The target is a DUF982 domain-containing protein from Rhizobiaceae.

Target sequence: MHIPDVPWSIAVSVRLQNGSEHIFHGPYDALDFLENEWPLRHGQKYHRAIRSCRAALNKMTPLAIAREDFIAACLEAGMPAKAMPPVFYTGTAGARSTR

Starting nanobody (VHH), numbered sequentially along the chain: QVKLEESGGGSVQAGGSLRLSCAASGHTDRISSMGWFRQVPGKEREGVARIDSRLGQPWYADSVRDRFTISQDNAKNTVYLQMNSLKLEDTAIYYCTLVRPRRRYSGTEELVWGQGTQVTVSS

This is the structural model for those sequences.
Amino acid sequence: MHIPDVPWSIAVSVRLQNGSEHIFHGPYDALDFLENEWPLRHGQKYHRAIRSCRAALNKMTPLAIAREDFIAACLEAGMPAKAMPPVFYTGTAGARSTR
Amino acid sequence: QVKLEESGGGSVQAGGSLRLSCAASGHTDRISSMGWFRQVPGKEREGVARIDSRLGQPWYADSVRDRFTISQDNAKNTVYLQMNSLKLEDTAIYYCTLVRPRRRYSGTEELVWGQGTQVTVSS
């Protein structure tokens, strides 16, 4: 397991279908969720998010594009998602979010 | 599971003070931070104050800096928000929040919300 995630400067908060709210700090964790825990494995935005998160991890696409594509995929799947400024969870997360 | 119980809300005249409390119960051995958001109806929730559980380092929104003080009692897994010099603009529903790791070794975190407590400031 590599610490390859270059975190998003602004994380994404997602309300999952079971009602719990989770904070995603970068494309690595987002991709893990898309590939292993996604409620419906179809849809244009879903496939785009997988591609852009992979591309961002390979430095082929800007991190912000992957973040926006992840948000769009969440919304397509009926999971409200939005940018979550680091000040709302800064305890330990502030050290990871400065880049 | 972790549950948050808020108390201390209510009505007060401008210039007055209130103290909010929030106690966490359940699995509390992995708390990263606790804090407060507020929401005016029709607007987005905004952060007010947050405290790092390990270091006790507070953070404040600019709009409340020097008027509000966040503190914690780790023995009780409780966070407090002392709100002084209250203004009409501080009227909102105040939500306690708690951030914890979703899993060991995961970068993903869980954000837990309390039920909210009304604070009303009148002139």

All structures and binding outcomes here are computational estimates, and none has been measured.

## Round 1: R103I

The CDR3 mutation R103I is predicted to bind far more weakly than the starting design. Binder R103 forms a salt bridge with E37 on a target helix, whereas the variant cannot be placed on the target reliably. Isoleucine is short and uncharged, so the loss probably reflects a need for a long, positive side chain beside this acidic helix.

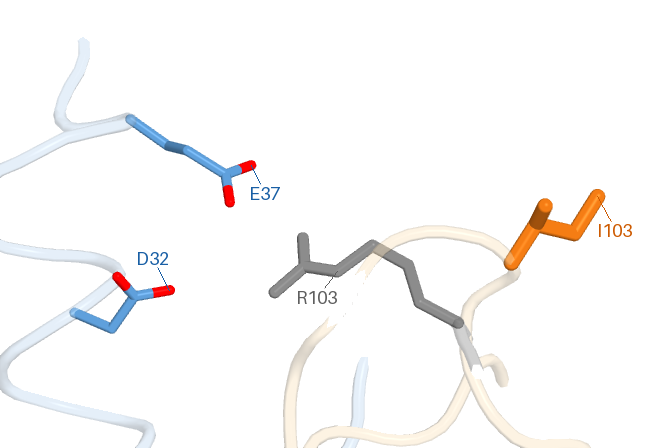
R103I near target D32 and E37, with the old side chain in gray, the new one in orange and target residues in blue. Throughout, dashed lines are the polar contacts of just the one model drawn; the text counts only contacts that most of the models share.

## Round 2: R102H/L111T

With R102H/L111T in CDR3, the design is far inferior to the start by the score. Originally, R102 touches and hydrogen-bonds to target H22 and forms a salt bridge with E37, while L111 pairs its backbone with target E21 and rests against E21 and I23. The variant yields no dependable complex. Reduced positive charge and lost hydrophobic surface are both plausible causes, and they cannot be separated.

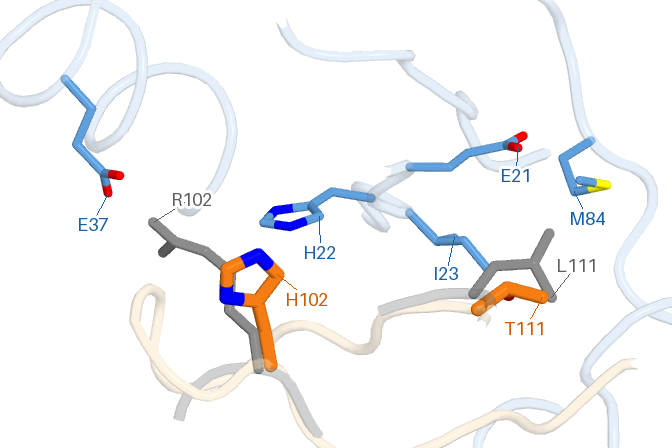
R102H/L111T laid onto the earlier design's pose, with target E21, H22, I23, E37 and M84.

## Round 3: S33G

S33G, in CDR1, is predicted to bind more weakly than the start. The serine only grazes target Y89, yet with glycine the binding arrangement becomes uncertain. So faint a contact does not explain the result, although glycine may make this part of the binder too flexible.

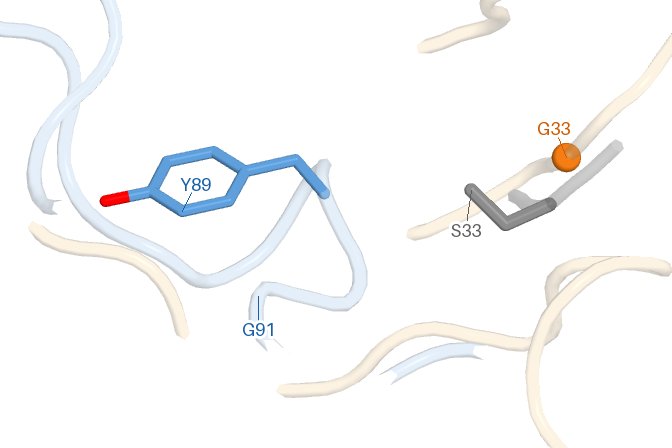
S33G beside target Y89 and G91.

## Round 4: T108R

The CDR3 mutation T108R is predicted to bind far more tightly and becomes the current lead. Threonine touches only target F24. Arginine lies against target H22, F24, D29 and F33, makes a backbone hydrogen bond to D29, and forms salt bridges with D32 and E37. The gain likely comes from a side chain long enough to cross the aromatic surface and deliver a positive charge to the acidic helix.

The binder also repositions. Its V99 gains contact with target I23, while R50 loses contact with Y89 and R102 loses its hydrogen bond to H22.

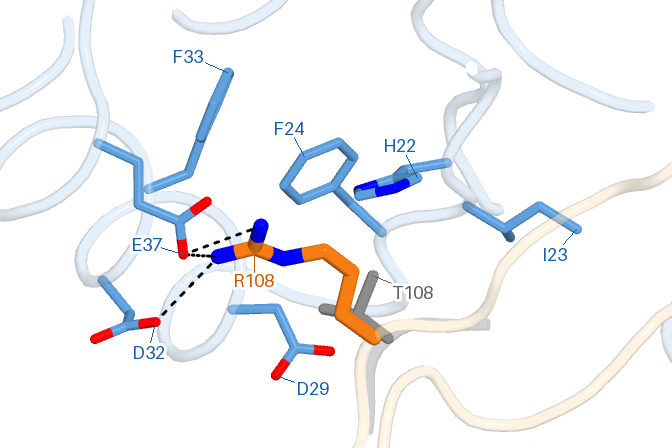
T108R among target H22, F24, D29, D32, F33 and E37.

## Round 5: R102Y

Adding R102Y in CDR3 gives a design that is superior by the score, and it takes over as the current lead. Tyrosine keeps the contact with target H22 but gives up the salt bridge with E37, which may be dispensable now that binder R108 reaches that residue. As the binder settles into a new position, its S33 hydrogen-bonds to the backbone of target Y89, and its R50 meets Y89 and T90. The benefit may therefore arise partly away from the mutated site.

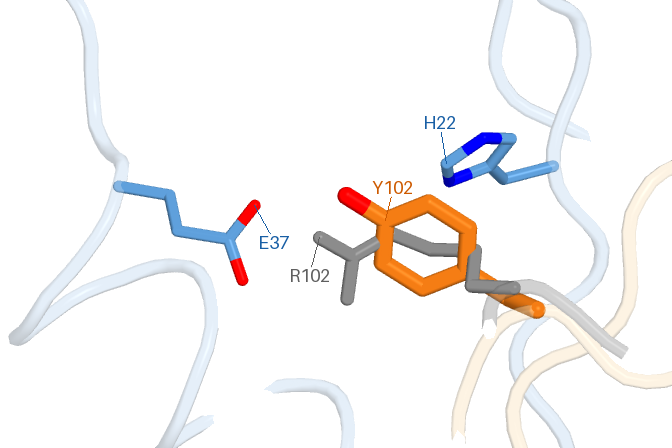
R102Y with target H22 and E37.

## Round 6: Y102P/S106Y

The CDR3 pair Y102P/S106Y is predicted to bind much more weakly than the current lead. Proline loses the tyrosine's contact with target H22, and Y106 exchanges the serine's hydrogen bond to target D29 for contact with I3. The binder moves, and although its R104 gains a salt bridge with D32, both R103 and R108 lose theirs. R108 also loses its backbone hydrogen bond to D29. Either the rigid proline or the bulky tyrosine could be distorting the loop.

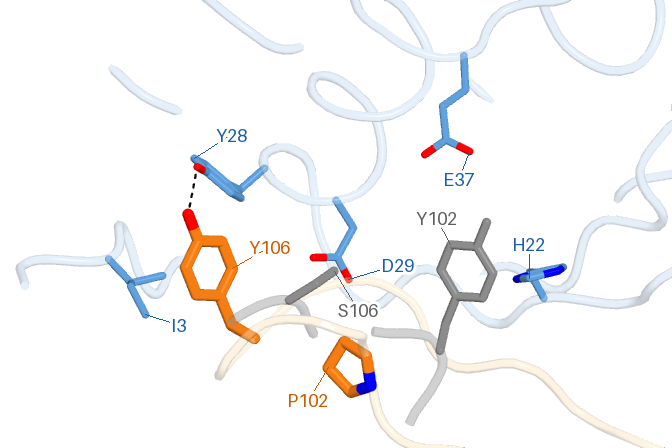
Y102P/S106Y with target I3, H22, Y28, D29 and E37.

## Round 7: R108Y

By the score, R108Y in CDR3 is far inferior to the current lead. Tyrosine still covers target H22, F24 and F33 and also lies against D29 and D32. However, the arginine's salt bridges with D32 and E37 disappear, as do its hydrogen bonds to H22 and D29. Binder S106 and G107 lose their own hydrogen bonds to D29. Filling this site is evidently insufficient without the charged and polar interactions.

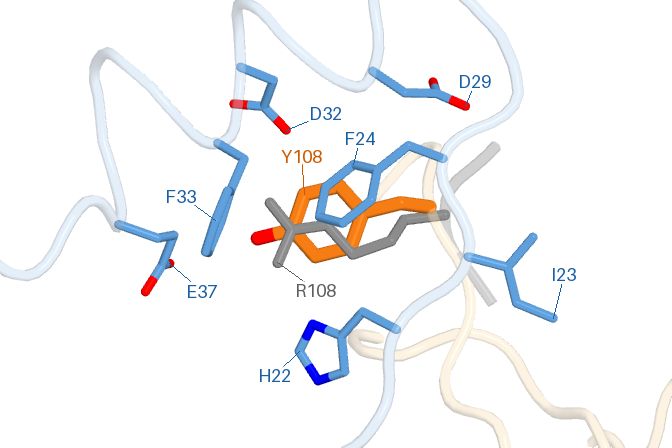
R108Y among target H22, F24, D29, D32, F33 and E37.

## Round 8: S33A

Weaker binding is predicted for the CDR1 mutation S33A. Alanine lacks the hydroxyl that lets serine hydrogen-bond to the backbone of target Y89, and it makes no lasting contact of its own. The binder changes position, and its R50 loses contact with target Y89, T90 and G91. This suggests that the serine helps hold that stretch of the target against CDR2.

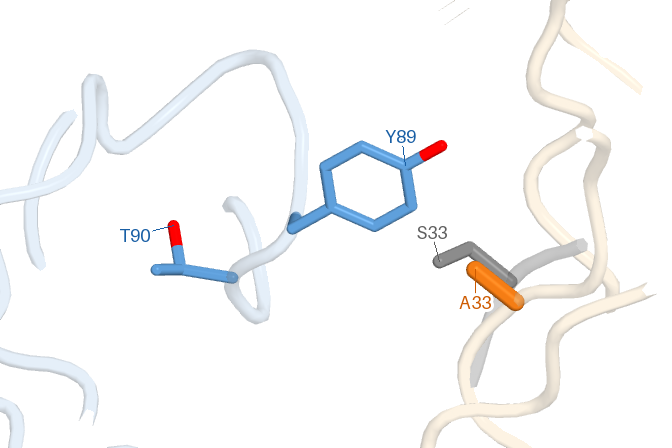
S33A beside target Y89 and T90.

## Round 9: P58N

P58N, in CDR2, leaves predicted binding about the same, and the current lead is retained. Proline only brushes target G91, and asparagine has no consistent partner. Binder E109 loses its packing against target H25 at no apparent cost. Position 58 seems too peripheral for this exchange to matter.

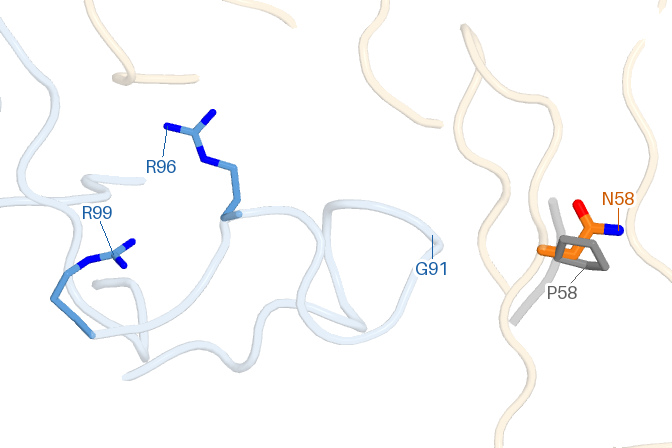
P58N with target G91, R96 and R99.

## Round 10: G107T/L111F

The CDR3 pair G107T/L111F is predicted to bind more tightly, and both mutations enter the current lead. Glycine offers only backbone hydrogen bonds, to target H25 and D29. Threonine keeps the one to D29, rests against H25, and adds side-chain hydrogen bonds to D5 and D29. Phenylalanine preserves the leucine's backbone pairing with target E21 and its contacts with E21 and I23, and extends to M84 and Y89.

Binder R108 gives up its salt bridge with D32 and its packing against H22 and F33. A hydroxyl among aspartates and a larger ring on a hydrophobic patch could each offset that loss, but neither mutation is tested alone.

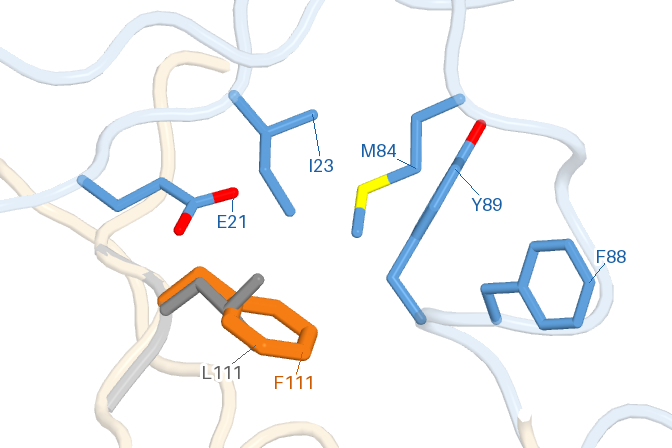
L111F with target E21, I23, M84, F88 and Y89.

## Round 11: S33G

On the updated lead, S33G in CDR1 is inferior by the score. Glycine removes the hydrogen bond to the backbone of target Y89 and provides no stable contact in its place, and binder R50 separates from target T90. The changes in CDR3 do not appear to make the serine dispensable.

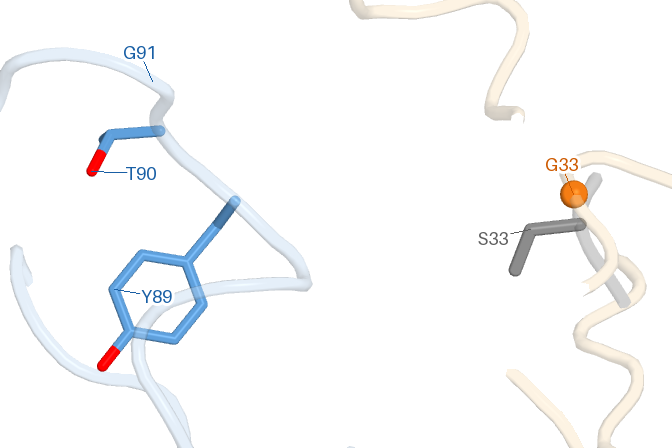
S33G near target Y89, T90 and G91.

## Round 12: D52S/F111H

Combining D52S in CDR2 with F111H in CDR3 gives far weaker predicted binding. D52 has only a marginal contact with target T92, and serine has none that persists. In the repositioned complex, H111 merely skims target I23, without the phenylalanine's backbone pairing to E21 or its contacts with M84 and Y89. A polar ring plausibly suits this hydrophobic patch poorly, but D52S may also contribute.

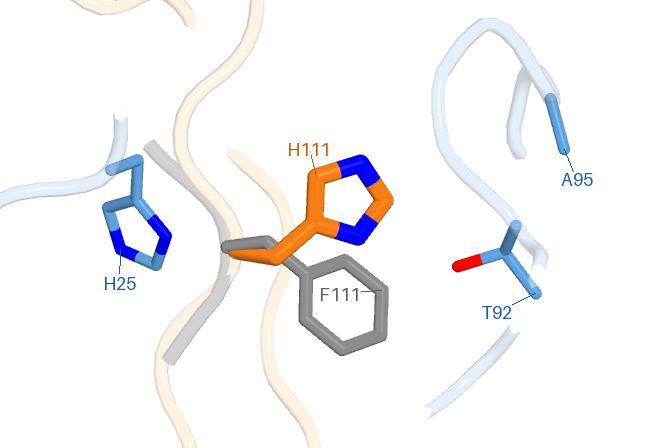
F111H with the old binder laid onto the new pose, showing target H25, T92 and A95.

## Round 13: E110R

The CDR3 charge reversal E110R is far inferior by the score. Glutamate lies against target H22, between binder residues whose backbones pair with the target strand. With arginine, no reliable complex emerges. The H22 contact alone does not explain so large an effect, though another positive charge may unsettle an already arginine-rich loop.

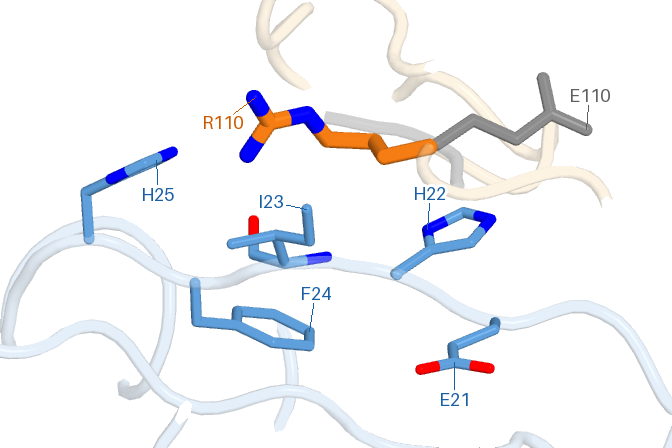
E110R laid onto the earlier design's pose, beside target residues E21 through H25.

## Round 14: I51L

Predicted binding is essentially unchanged by I51L in CDR2, so the mutation is not carried forward. Neither isoleucine nor leucine maintains contact with the target. A conservative exchange at such a position would be expected to have little effect.

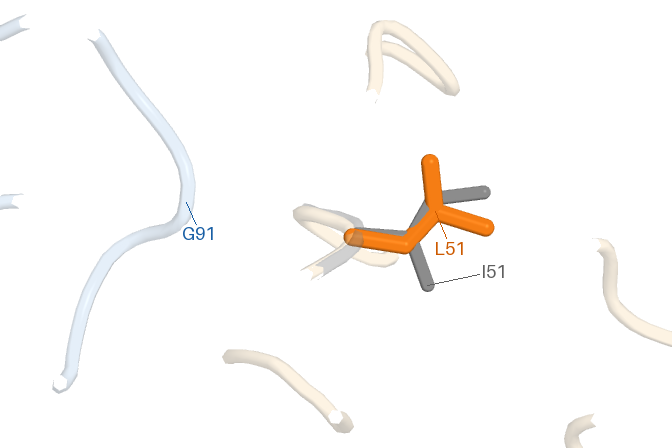
I51L with target G91.

## Round 15: S33Y

S33Y in CDR1 is predicted to bind much more weakly than the current lead. Tyrosine loses the hydrogen bond to the backbone of target Y89 and only glances off T92. The binder is displaced: its R108 regains packing against target H22, but V99 loses I23 and Y89, and F111 also loses Y89. The ring is probably too large to place its hydroxyl where serine does.

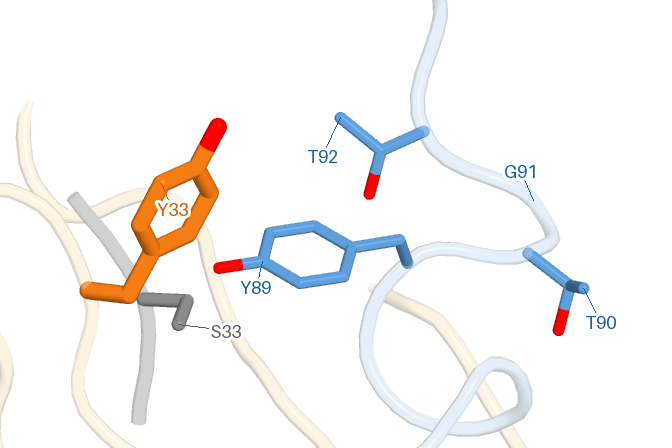
S33Y beside target Y89, T90, G91 and T92.

## Round 16: R108K

Far weaker binding is predicted for R108K in CDR3. Lysine retains the salt bridge with target E37, the backbone hydrogen bond to D29 and the contact with F24. It touches H22 but lacks the arginine's hydrogen bond to it, and no longer rests against D29. Charge alone thus appears insufficient, and the site may need arginine's flat guanidinium group, which can donate hydrogen bonds in several directions.

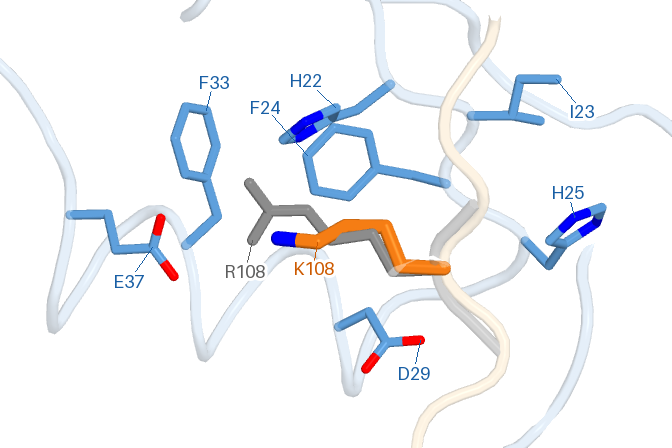
R108K among target H22, F24, D29, F33 and E37.

## Round 17: S33A

Applied to the current lead, the CDR1 mutation S33A is far inferior by the score. The hydrogen bond to the backbone of target Y89 is again lost. Binder R50 also parts from target T90, and V99 from I23 and Y89. Together with the glycine and tyrosine variants, this points to a need for both small size and a hydroxyl.

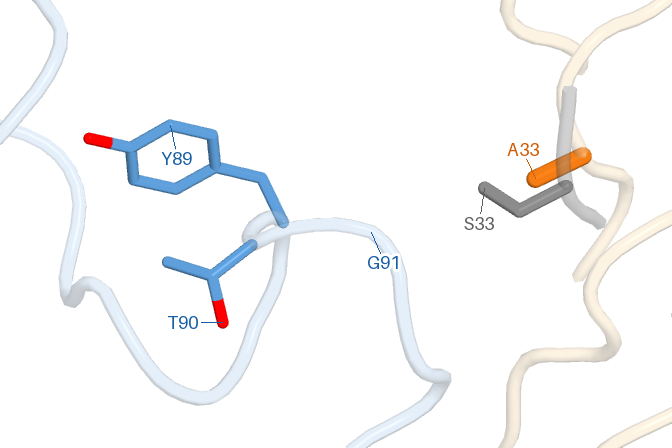
S33A near target Y89, T90 and G91.

## Round 18: Y102I/E109I

The CDR3 pair Y102I/E109I is predicted to bind more weakly than the current lead. I102 still touches target H22. I109 keeps the backbone pairing with target I23 and the contact with H25, and adds packing against I23 and Y89, but loses the glutamate's hydrogen bond to H25.

Binder R108 recovers its salt bridge with D32 and its packing against H22 and F33. Meanwhile, V99 loses target I23, and T107 loses both its H25 contact and its backbone hydrogen bond to D29. These losses may outweigh the gains, although neither mutation can be singled out.

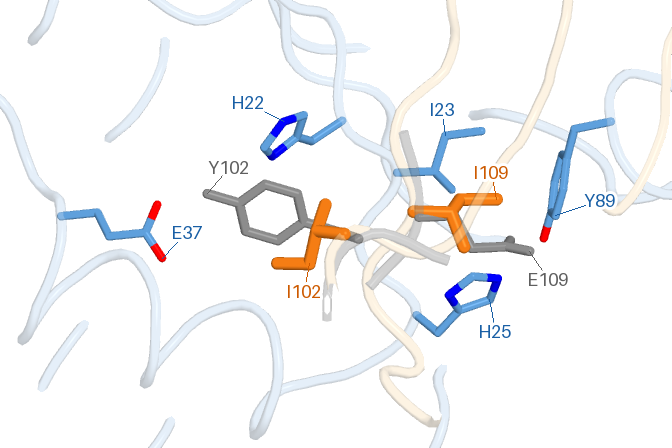
Y102I/E109I with target H22, I23, H25, E37 and Y89.

## Final design and target preferences

The best design overall is the lead from round 10, carrying R102Y/G107T/T108R/L111F. It is predicted to bind far more tightly than the start, and its interface is modelled with confidence.

Final sequence: QVKLEESGGGSVQAGGSLRLSCAASGHTDRISSMGWFRQVPGKEREGVARIDSRLGQPWYADSVRDRFTISQDNAKNTVYLQMNSLKLEDTAIYYCTLVRPYRRYSTREEFVWGQGTQVTVSS

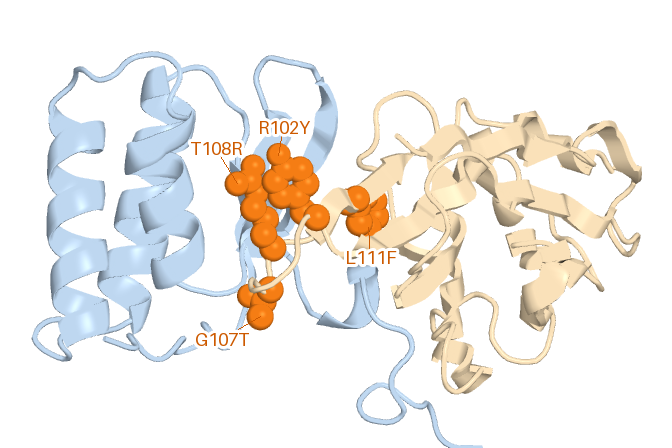
The whole final complex, with the target in pale blue, the binder in pale orange and side chains that differ from the start as orange spheres.

The predictions favor a CDR3 that engages both the target's acidic helix and its neighboring strand. At the helix, binder R103 forms salt bridges with D32 and E37, and R108 reaches E37 while hydrogen-bonding to H22. Small hydroxyl-bearing residues at binder positions 106 and 107 complement target D29, with T107 also reaching D5.

Along the strand, binder E109 and F111 pair their backbones with target I23 and E21, Y102 and E110 lie against H22, and framework W113 hydrogen-bonds to E21. A large hydrophobic residue at 111 appears to suit target I23, M84 and Y89, although the evidence comes only from paired mutations. Binder F37, R50, W59 and V99 cover the target segment from V87 to G91, but are not varied here. Beside them, the predictions consistently favor serine at binder position 33, where it hydrogen-bonds to the backbone of Y89.

The predictions argue against replacing R108, even with lysine, and against isoleucine at 103, arginine at 110, or glycine, alanine or tyrosine at 33. Polar residues at 111 and the Y102P/S106Y and Y102I/E109I pairs are also disfavored, with individual contributions unresolved. The exchanges tried at binder positions 51 and 58 make little predicted difference.